The target is Stage V sporulation protein S.

Target sequence: MPLENEKPQIGCLKVSSKSSAASVAGAIAGMIKDGSCVEIQSVGAGAVNQAVKAIAISRGFLSPVGIEIVCVPSFANIVIDGEYRTAIRFSVEPRS

Starting nanobody, numbered sequentially along the chain: QVQLQESGGGLVQAGGSLRLSCTTSGFTSSIDTLSWFRQAPGEEREFVGAIIVSDGKEYYADSVKGRFTISRDNAKNTFYLQMNSLKTEDTAVYYCAAVDFWIRDGPRESYYNYWGQGTQVTVSS

Structure prediction before any mutation:
């Protein structure tokens, strides 16, 4: 599906073990403040750690503006370099 | 510690061309998404275009598509915005913004933590 045709605003991020949790958190908070939901893809324990930290940090940016978030992890199969890999996907959205 | 610095702005006649540079330093990992934004006086900052290094894709706002091109020079940690066929409505302060992770399209200013100081582009008729 072409990105230009999506009507729900879903911010999509791919996080690695090297990603700054603070930078990712800023993006999460920005997307949520703009009325978007967030999907975060992470492959491997290090990436999952950074994604979870980023979600936790983002609450500090959102609480002052009265926004609480929820996070739902799920599995996703993805293709990296022609091979199937299992990723953890986090769906983040406002609670209200 | 993380720094982005734009350069190359100036006065140019409509129909002309200009190339902006964004020099990056201080990132602990490689930049994956770099975007250009612009802000005219009294307006909100708007997305111009983005390059995503990891997948090689480029995205542009409809207002600049076909006229502007983003490129990168790995050897210098510099990204460029080539602006052709400039119009008076392109007059704005241009900013670069970057993150070290993948973002689909990169269209919203709220997604970025690191910004340059801006460089003025003025297009005269």
């Amino acid at each position: 599906m072409p990105l230009e045709n999506e009507k729900p605003q879903i911010g999509c991020l791919k996080v690695s073990s090297k990603s700054s949790a603070a930078s990712v958190a800023g993006a999460i908070a920005g997307m949520i403040k703009d009325g978007s939901c967030v999907e975060i893809q992470s492959v491997g324990a290090g990436a999952v750690n950074q994604a979870v930290k980023a979600i936790a940090i983002s609450r500090g940016f959102l609480s002052p503006v009265g926004i609480e978030i929820v996070c739902v992890p799920s599995f996703a199969n993805i293709v990296i370099d022609g091979e199937y890999r299992t990723a953890i996907r986090f769906s983040v959205e406002p609670r209200s | 510690q993380v720094q982005l610095q734009e350069s190359g702005g100036g006065l140019v006649q409509a129909g002309g061309s200009l190339r902006l540079s964004c020099t990056t330093s201080g990132f602990t990992s490689s930049i994956d998404t770099l975007s250009w934004f612009r802000q005219a006086p009294g307006e909100e900052r708007e997305f111009v275009g983005a390059i995503i290094v990891s997948d090689g894709k480029e995205y542009y706002a409809d207002s600049v598509k076909g006229r502007f091109t983003i490129s990168r020079d790995n050897a210098k940690n510099t990204f460029y915005l080539q602006m052709n066929s400039l119009k008076t409505e392109d007059t704005a302060v241009y900013y670069c913004a970057a993150v070290d992770f993948w973002i689909r399209d990169g269209p919203r200013e709220s997604y970025y933590n690191y910004w340059g100081q801006g460089t003025q582009v003025t297009v005269s008729s």

All structures and binding effects described here are predicted, not measured.

## Variant 1

Problem: Binder Arg104, in CDR3, hydrogen-bonds to the backbones of target Ile10 and Cys12, while binder Gly106 has no stable contact. What do Arg104Leu and Gly106Gln do together?

Solution: The pair is predicted to be beneficial, and this variant becomes the template for further edits. Leu104 keeps the Cys12 backbone bond and lies against target Cys12, Leu13, Lys14 and Gln41; Gln106 makes no lasting contact. Binder Asp100 gains contacts with target Ser19 and Ser20, while binder Trp102 and Ile103 lose some packing. Leucine's nonpolar surface may suit this strand, but neither edit is tested alone.

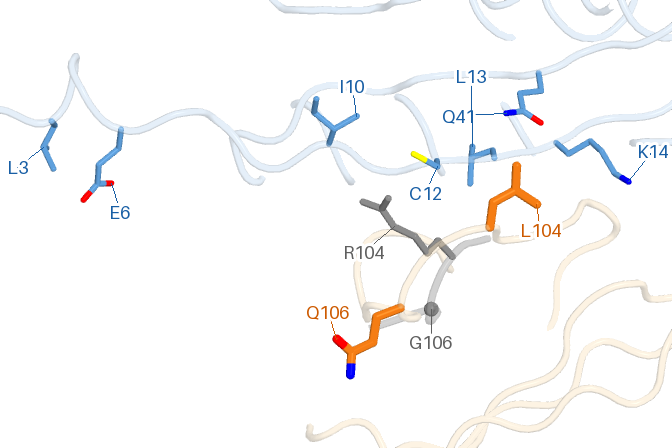
Arg104Leu and Gly106Gln, with old side chains gray, new ones orange, and target residues, including Cys12, Leu13 and Lys14, blue. Each close-up shows one of several predicted models, with close polar atoms joined by dashes; the discussion ignores those that don't recur across predictions.

## Variant 2

Problem: Binder Asp100 hydrogen-bonds to target Ser19, Ser20 and Ser23. How does Asp100Asn fare?

Solution: Predicted binding is weaker. The variant cannot be placed reliably, so its contacts are unknown. Asparagine is similar in size, suggesting that the charged carboxylate is the better hydrogen-bond acceptor here.

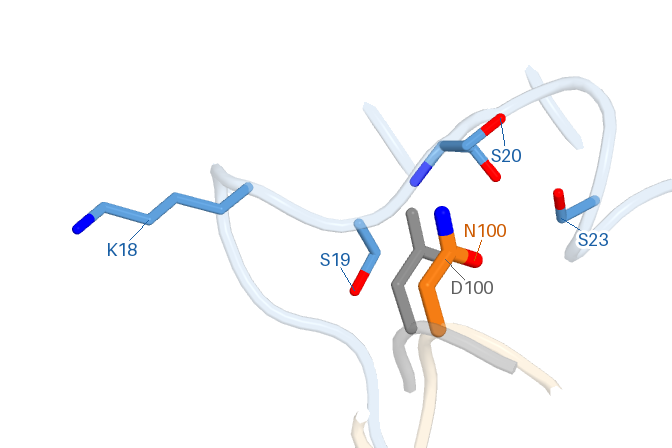
Asp100Asn beside target Lys18, Ser19, Ser20 and Ser23.

## Variant 3

Problem: Binder Ser30, in CDR1, has no consistent target contact. What follows from Ser30Ile?

Solution: The edit is predicted to be neutral and is not kept. Isoleucine finds no partner either, which probably explains the indifference.

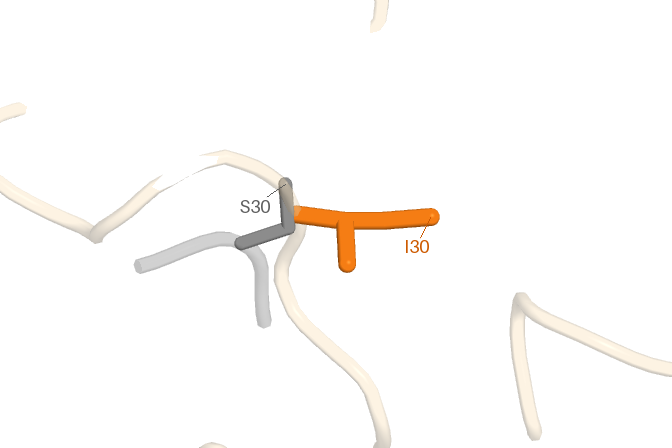
Ser30Ile, with no target residue near enough to draw.

## Variant 4

Problem: Binder Val99, in CDR3, only grazes target Ser23. What does Val99Gln do?

Solution: The modelled interaction gets weaker. Glutamine merely brushes target Ser23 and Ala27, so contacts do not explain the loss; valine may help shape the loop.

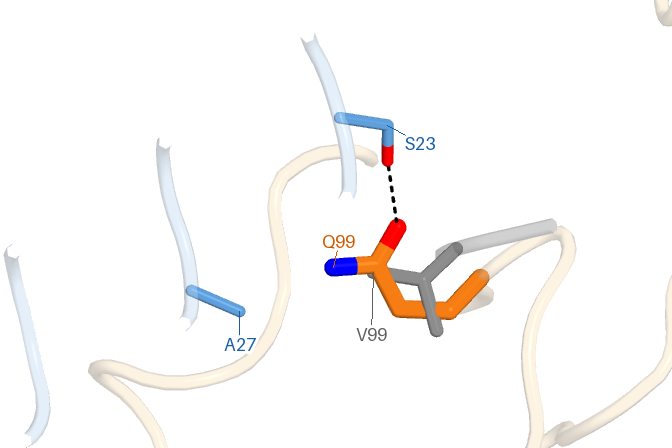
Val99Gln near target Ser23 and Ala27.

## Variant 5

Problem: In the template, binder Tyr114 of CDR3 makes no persistent target contact. Does Tyr114Ile matter?

Solution: The predicted effect is negative. Isoleucine does not engage the target either, leaving the cause unclear.

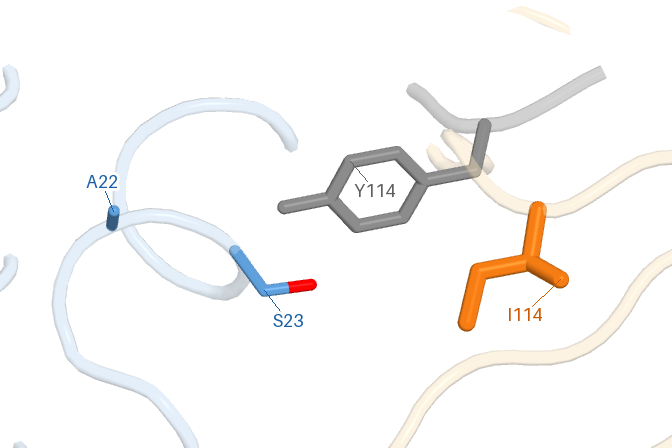
Tyr114Ile with target Ala22 and Ser23.

## Variant 6

Problem: Binder Asp105 rests against target Gly11 and Cys12 and hydrogen-bonds to the Cys12 backbone. What happens with Asp105Leu?

Solution: The edit is predicted to be deleterious, and no dependable binding arrangement emerges. Leucine's side chain cannot hydrogen-bond, which may leave the target backbone without a partner.

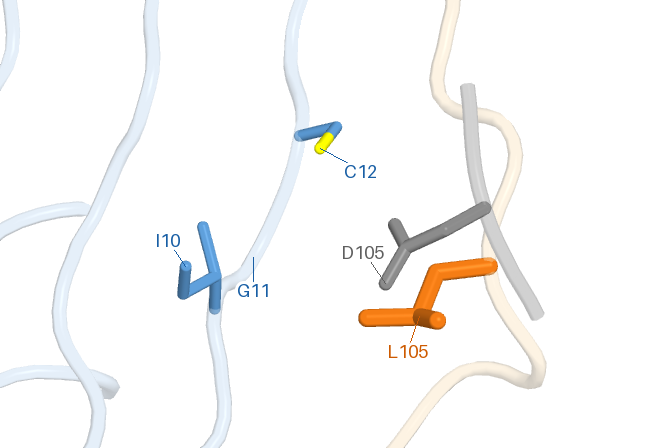
Asp105Leu laid onto the template's pose, beside target Ile10, Gly11 and Cys12.

## Variant 7

Problem: Binder Ile103 lightly contacts target Cys12 and Leu13. How does the isomer swap Ile103Leu turn out?

Solution: Predicted binding is weaker, and the binder's placement becomes uncertain. Isoleucine branches close to the backbone, which may favor an extended shape alongside the target strand.

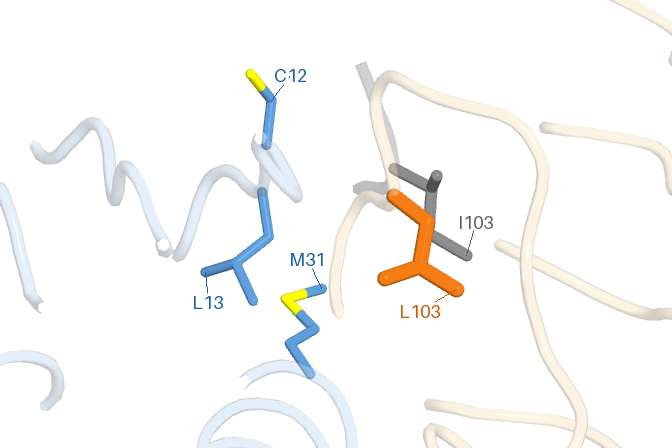
Ile103Leu near target Cys12, Leu13 and Met31.

## Variant 8

Problem: Binder Asp105 still touches target Gly11 and bonds to the Cys12 backbone. What about Asp105Thr?

Solution: The modelled interaction gets stronger, and Thr105 enters the template. The contacts are unchanged and do not explain the gain. Unlike leucine, threonine retains a hydrogen-bonding group, and it may suit strand-like geometry better than aspartate.

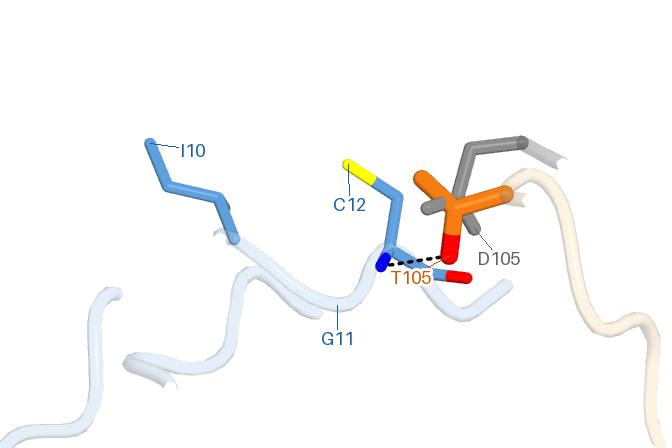
Asp105Thr beside target Ile10, Gly11 and Cys12.

## Variant 9

Problem: Binder Asp32, in CDR1, lacks a regular partner on the target. What is the effect of Asp32Gln?

Solution: The predicted effect is positive, so Gln32 is carried forward. It too lacks a stable contact. The benefit may be indirect, perhaps through loop shape or the removal of negative charge.

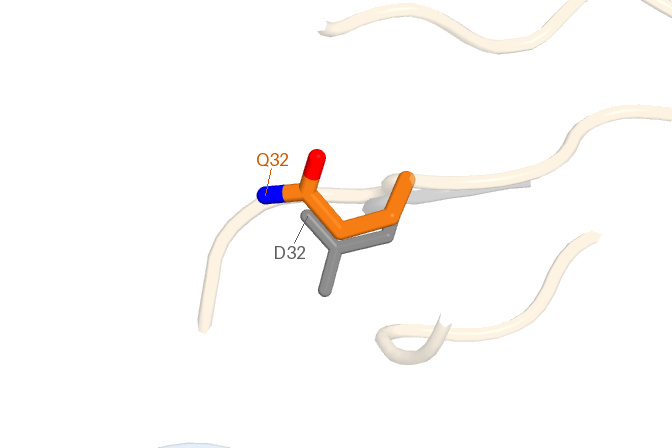
Asp32Gln, with no target residue within drawing range.

## Variant 10

Problem: Binder Ser29, in CDR1, hydrogen-bonds to the backbone of target Lys18. Binder Arg108, in CDR3, forms a salt bridge with target Asp34 and hydrogen-bonds to target Gln9 and Ser36. How do Ser29Asp and Arg108Lys fare together?

Solution: The pair is predicted to be deleterious. Asp29 loses hold of the target, Lys108 only skims Gln9 and Asp34, and binder Leu104 loses its packing with target Lys14. The missing polar bonds are a plausible cause, but either edit could be responsible.

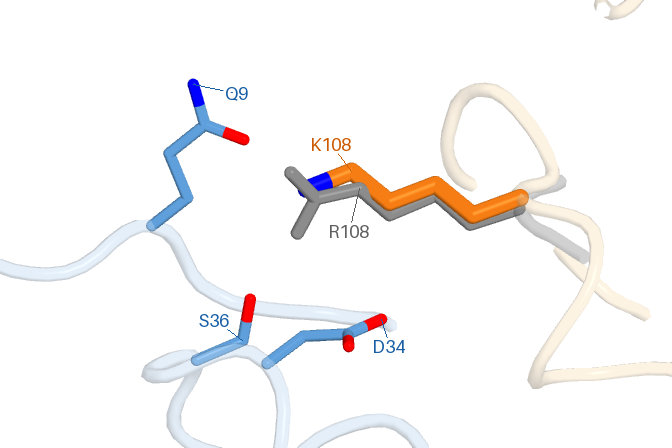
Arg108Lys with target Gln9, Asp34 and Ser36.

## Variant 11

Problem: Binder Ser110 sits against Gly30 of the target helix and hydrogen-bonds to its Asp34. What does Ser110Lys bring?

Solution: Predicted binding is weaker, although Lys110 forms a salt bridge with Asp34 and binder Tyr111 and Asn113 gain hydrogen bonds. Binder Leu104 loses its packing against target Leu13 and Lys14, suggesting that the long lysine shifts CDR3 at the expense of the strand contacts.

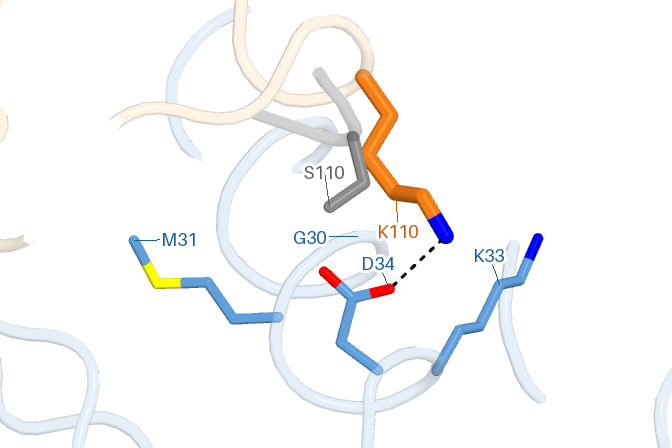
Ser110Lys against target Gly30, Met31, Lys33 and Asp34.

## Variant 12

Problem: Binder Arg108 links target Gln9, Asp34 and Ser36. What does Arg108Lys do alone?

Solution: It is predicted to be neutral, and the template keeps arginine. Lysine retains only the Gln9 hydrogen bond, so the salt bridge appears dispensable. This points to Ser29Asp, alone or in combination, as the liability in variant 10.

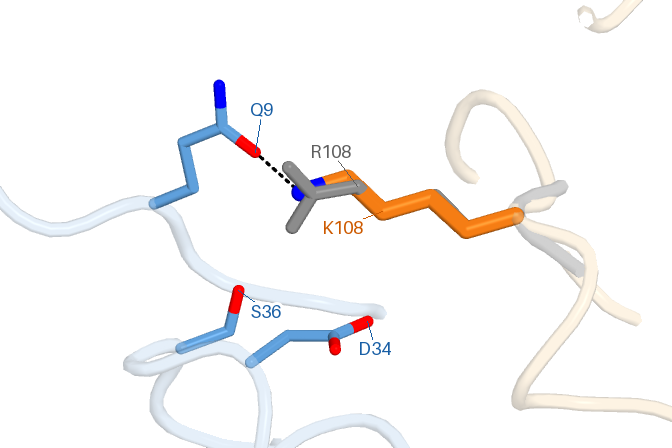
Arg108Lys near target Gln9, Asp34 and Ser36.

## Variant 13

Problem: Binder Ser29 bonds to the backbone of target Lys18, and binder Ser110 to target Asp34. What results from Ser29Ala with Ser110Leu?

Solution: The modelled interaction gets weaker. Ala29 hardly reaches Lys18, and Leu110 lies on target Gly30 without bonding to Asp34. Losing the hydroxyl groups probably matters, though their shares cannot be separated.

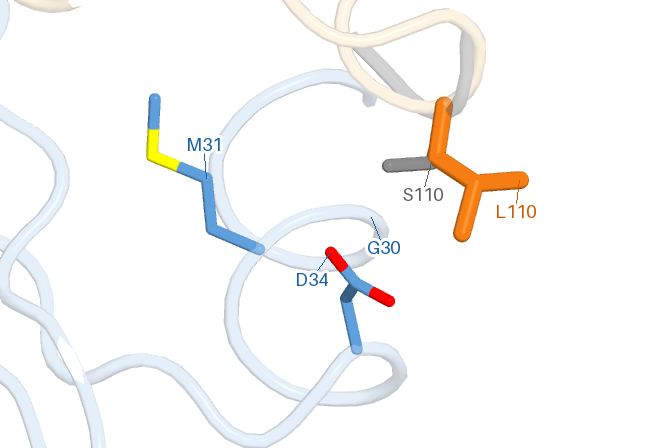
Ser110Leu beside target Gly30, Met31 and Asp34.

## Variant 14

Problem: Binder Trp102 pairs backbone to backbone with target Lys14 and covers Lys14, Val15 and Ser16. How does Trp102Gln compare?

Solution: The predicted effect is negative. Glutamine preserves the Lys14 bond and packing but gives up Val15 and Ser16, probably because it lacks the broad indole ring.

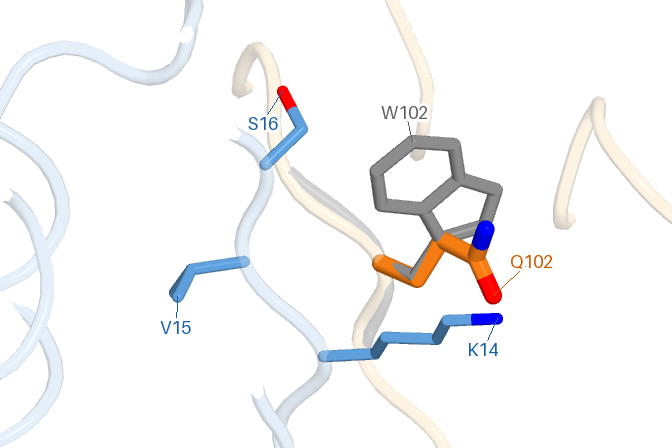
Trp102Gln with target Lys14, Val15 and Ser16.

## Variant 15

Problem: Binder Ile103 has only glancing contact with target Cys12 and Leu13. What happens with Ile103Tyr?

Solution: Predicted binding is much weaker, with no trustworthy placement of the binder. Together with the leucine result, this suggests that side-chain shape matters here and that a bulky ring may distort the loop.

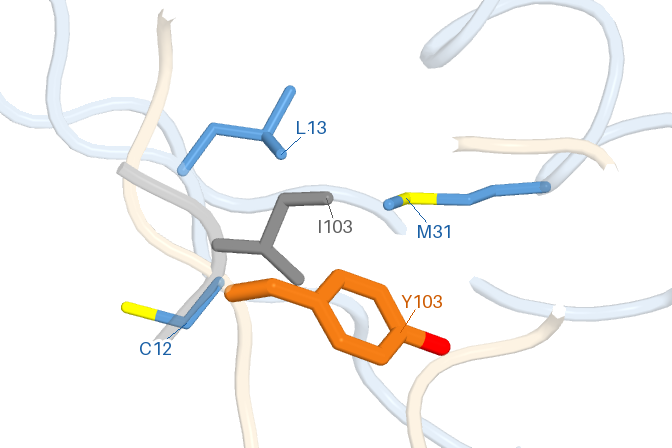
Ile103Tyr near target Cys12, Leu13 and Met31.

## Variant 16

Problem: Binder Trp102 spans target Lys14 to Ser16, while binder Ser110 meets target Gly30 and Asp34. What do Trp102Glu and Ser110Gly do together?

Solution: They are predicted to be deleterious. Glu102 holds only Lys14, with no salt bridge, and Gly110 just brushes target Gly26. Binder Asn113 gains a hydrogen bond to target Ser23, apparently too little to offset the combined losses.

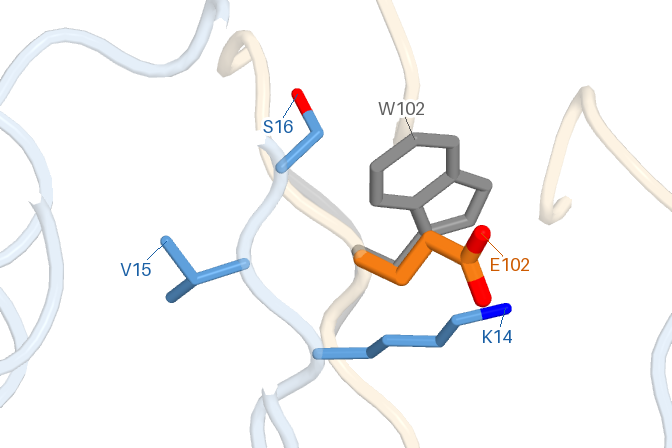
Trp102Glu beside target Lys14, Val15 and Ser16.

## The final design

The best design is variant 9, carrying Asp32Gln, Arg104Leu, Asp105Thr and Gly106Gln. Its predicted binding is much stronger than that of the starting nanobody, and its interface is modelled with moderate confidence.

Final sequence: QVQLQESGGGLVQAGGSLRLSCTTSGFTSSIQTLSWFRQAPGEEREFVGAIIVSDGKEYYADSVKGRFTISRDNAKNTFYLQMNSLKTEDTAVYYCAAVDFWILTQPRESYYNYWGQGTQVTVSS

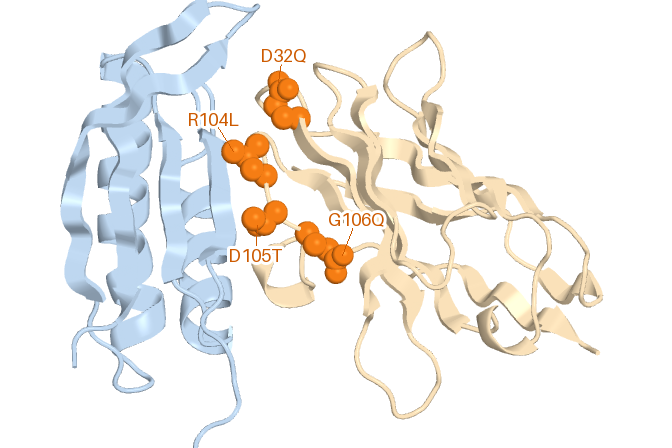
The final complex, with the target pale blue, the binder pale orange and side chains that differ from the start as orange spheres.

## What this target wants

The predictions favor a CDR3 that pairs its backbone with target Cys12 and Lys14. Along this stretch of the binder, they favor a broad aromatic at 102, isoleucine at 103, nonpolar leucine at 104 (tested only alongside Gln106) and small, polar threonine at 105. Binder Phe101, never edited, packs between the target's strand and helix, while binder Tyr111, also unedited, rests on target Met31.

Around this core, the models favor short polar side chains on the binder: Asp100 at target Ser19 and Ser20, Ser110 at target Gly30 and Asp34, and probably Ser29 at target Lys18. Binder position 108 accepts arginine or lysine. Binder Gln32, Val99 and Tyr114 are preferred despite little direct contact.

The predictions argue against neutralizing Asp100, shrinking Trp102, reshaping Ile103, or placing leucine at 105 or lysine at 110. They also caution against trading strand packing for a new salt bridge.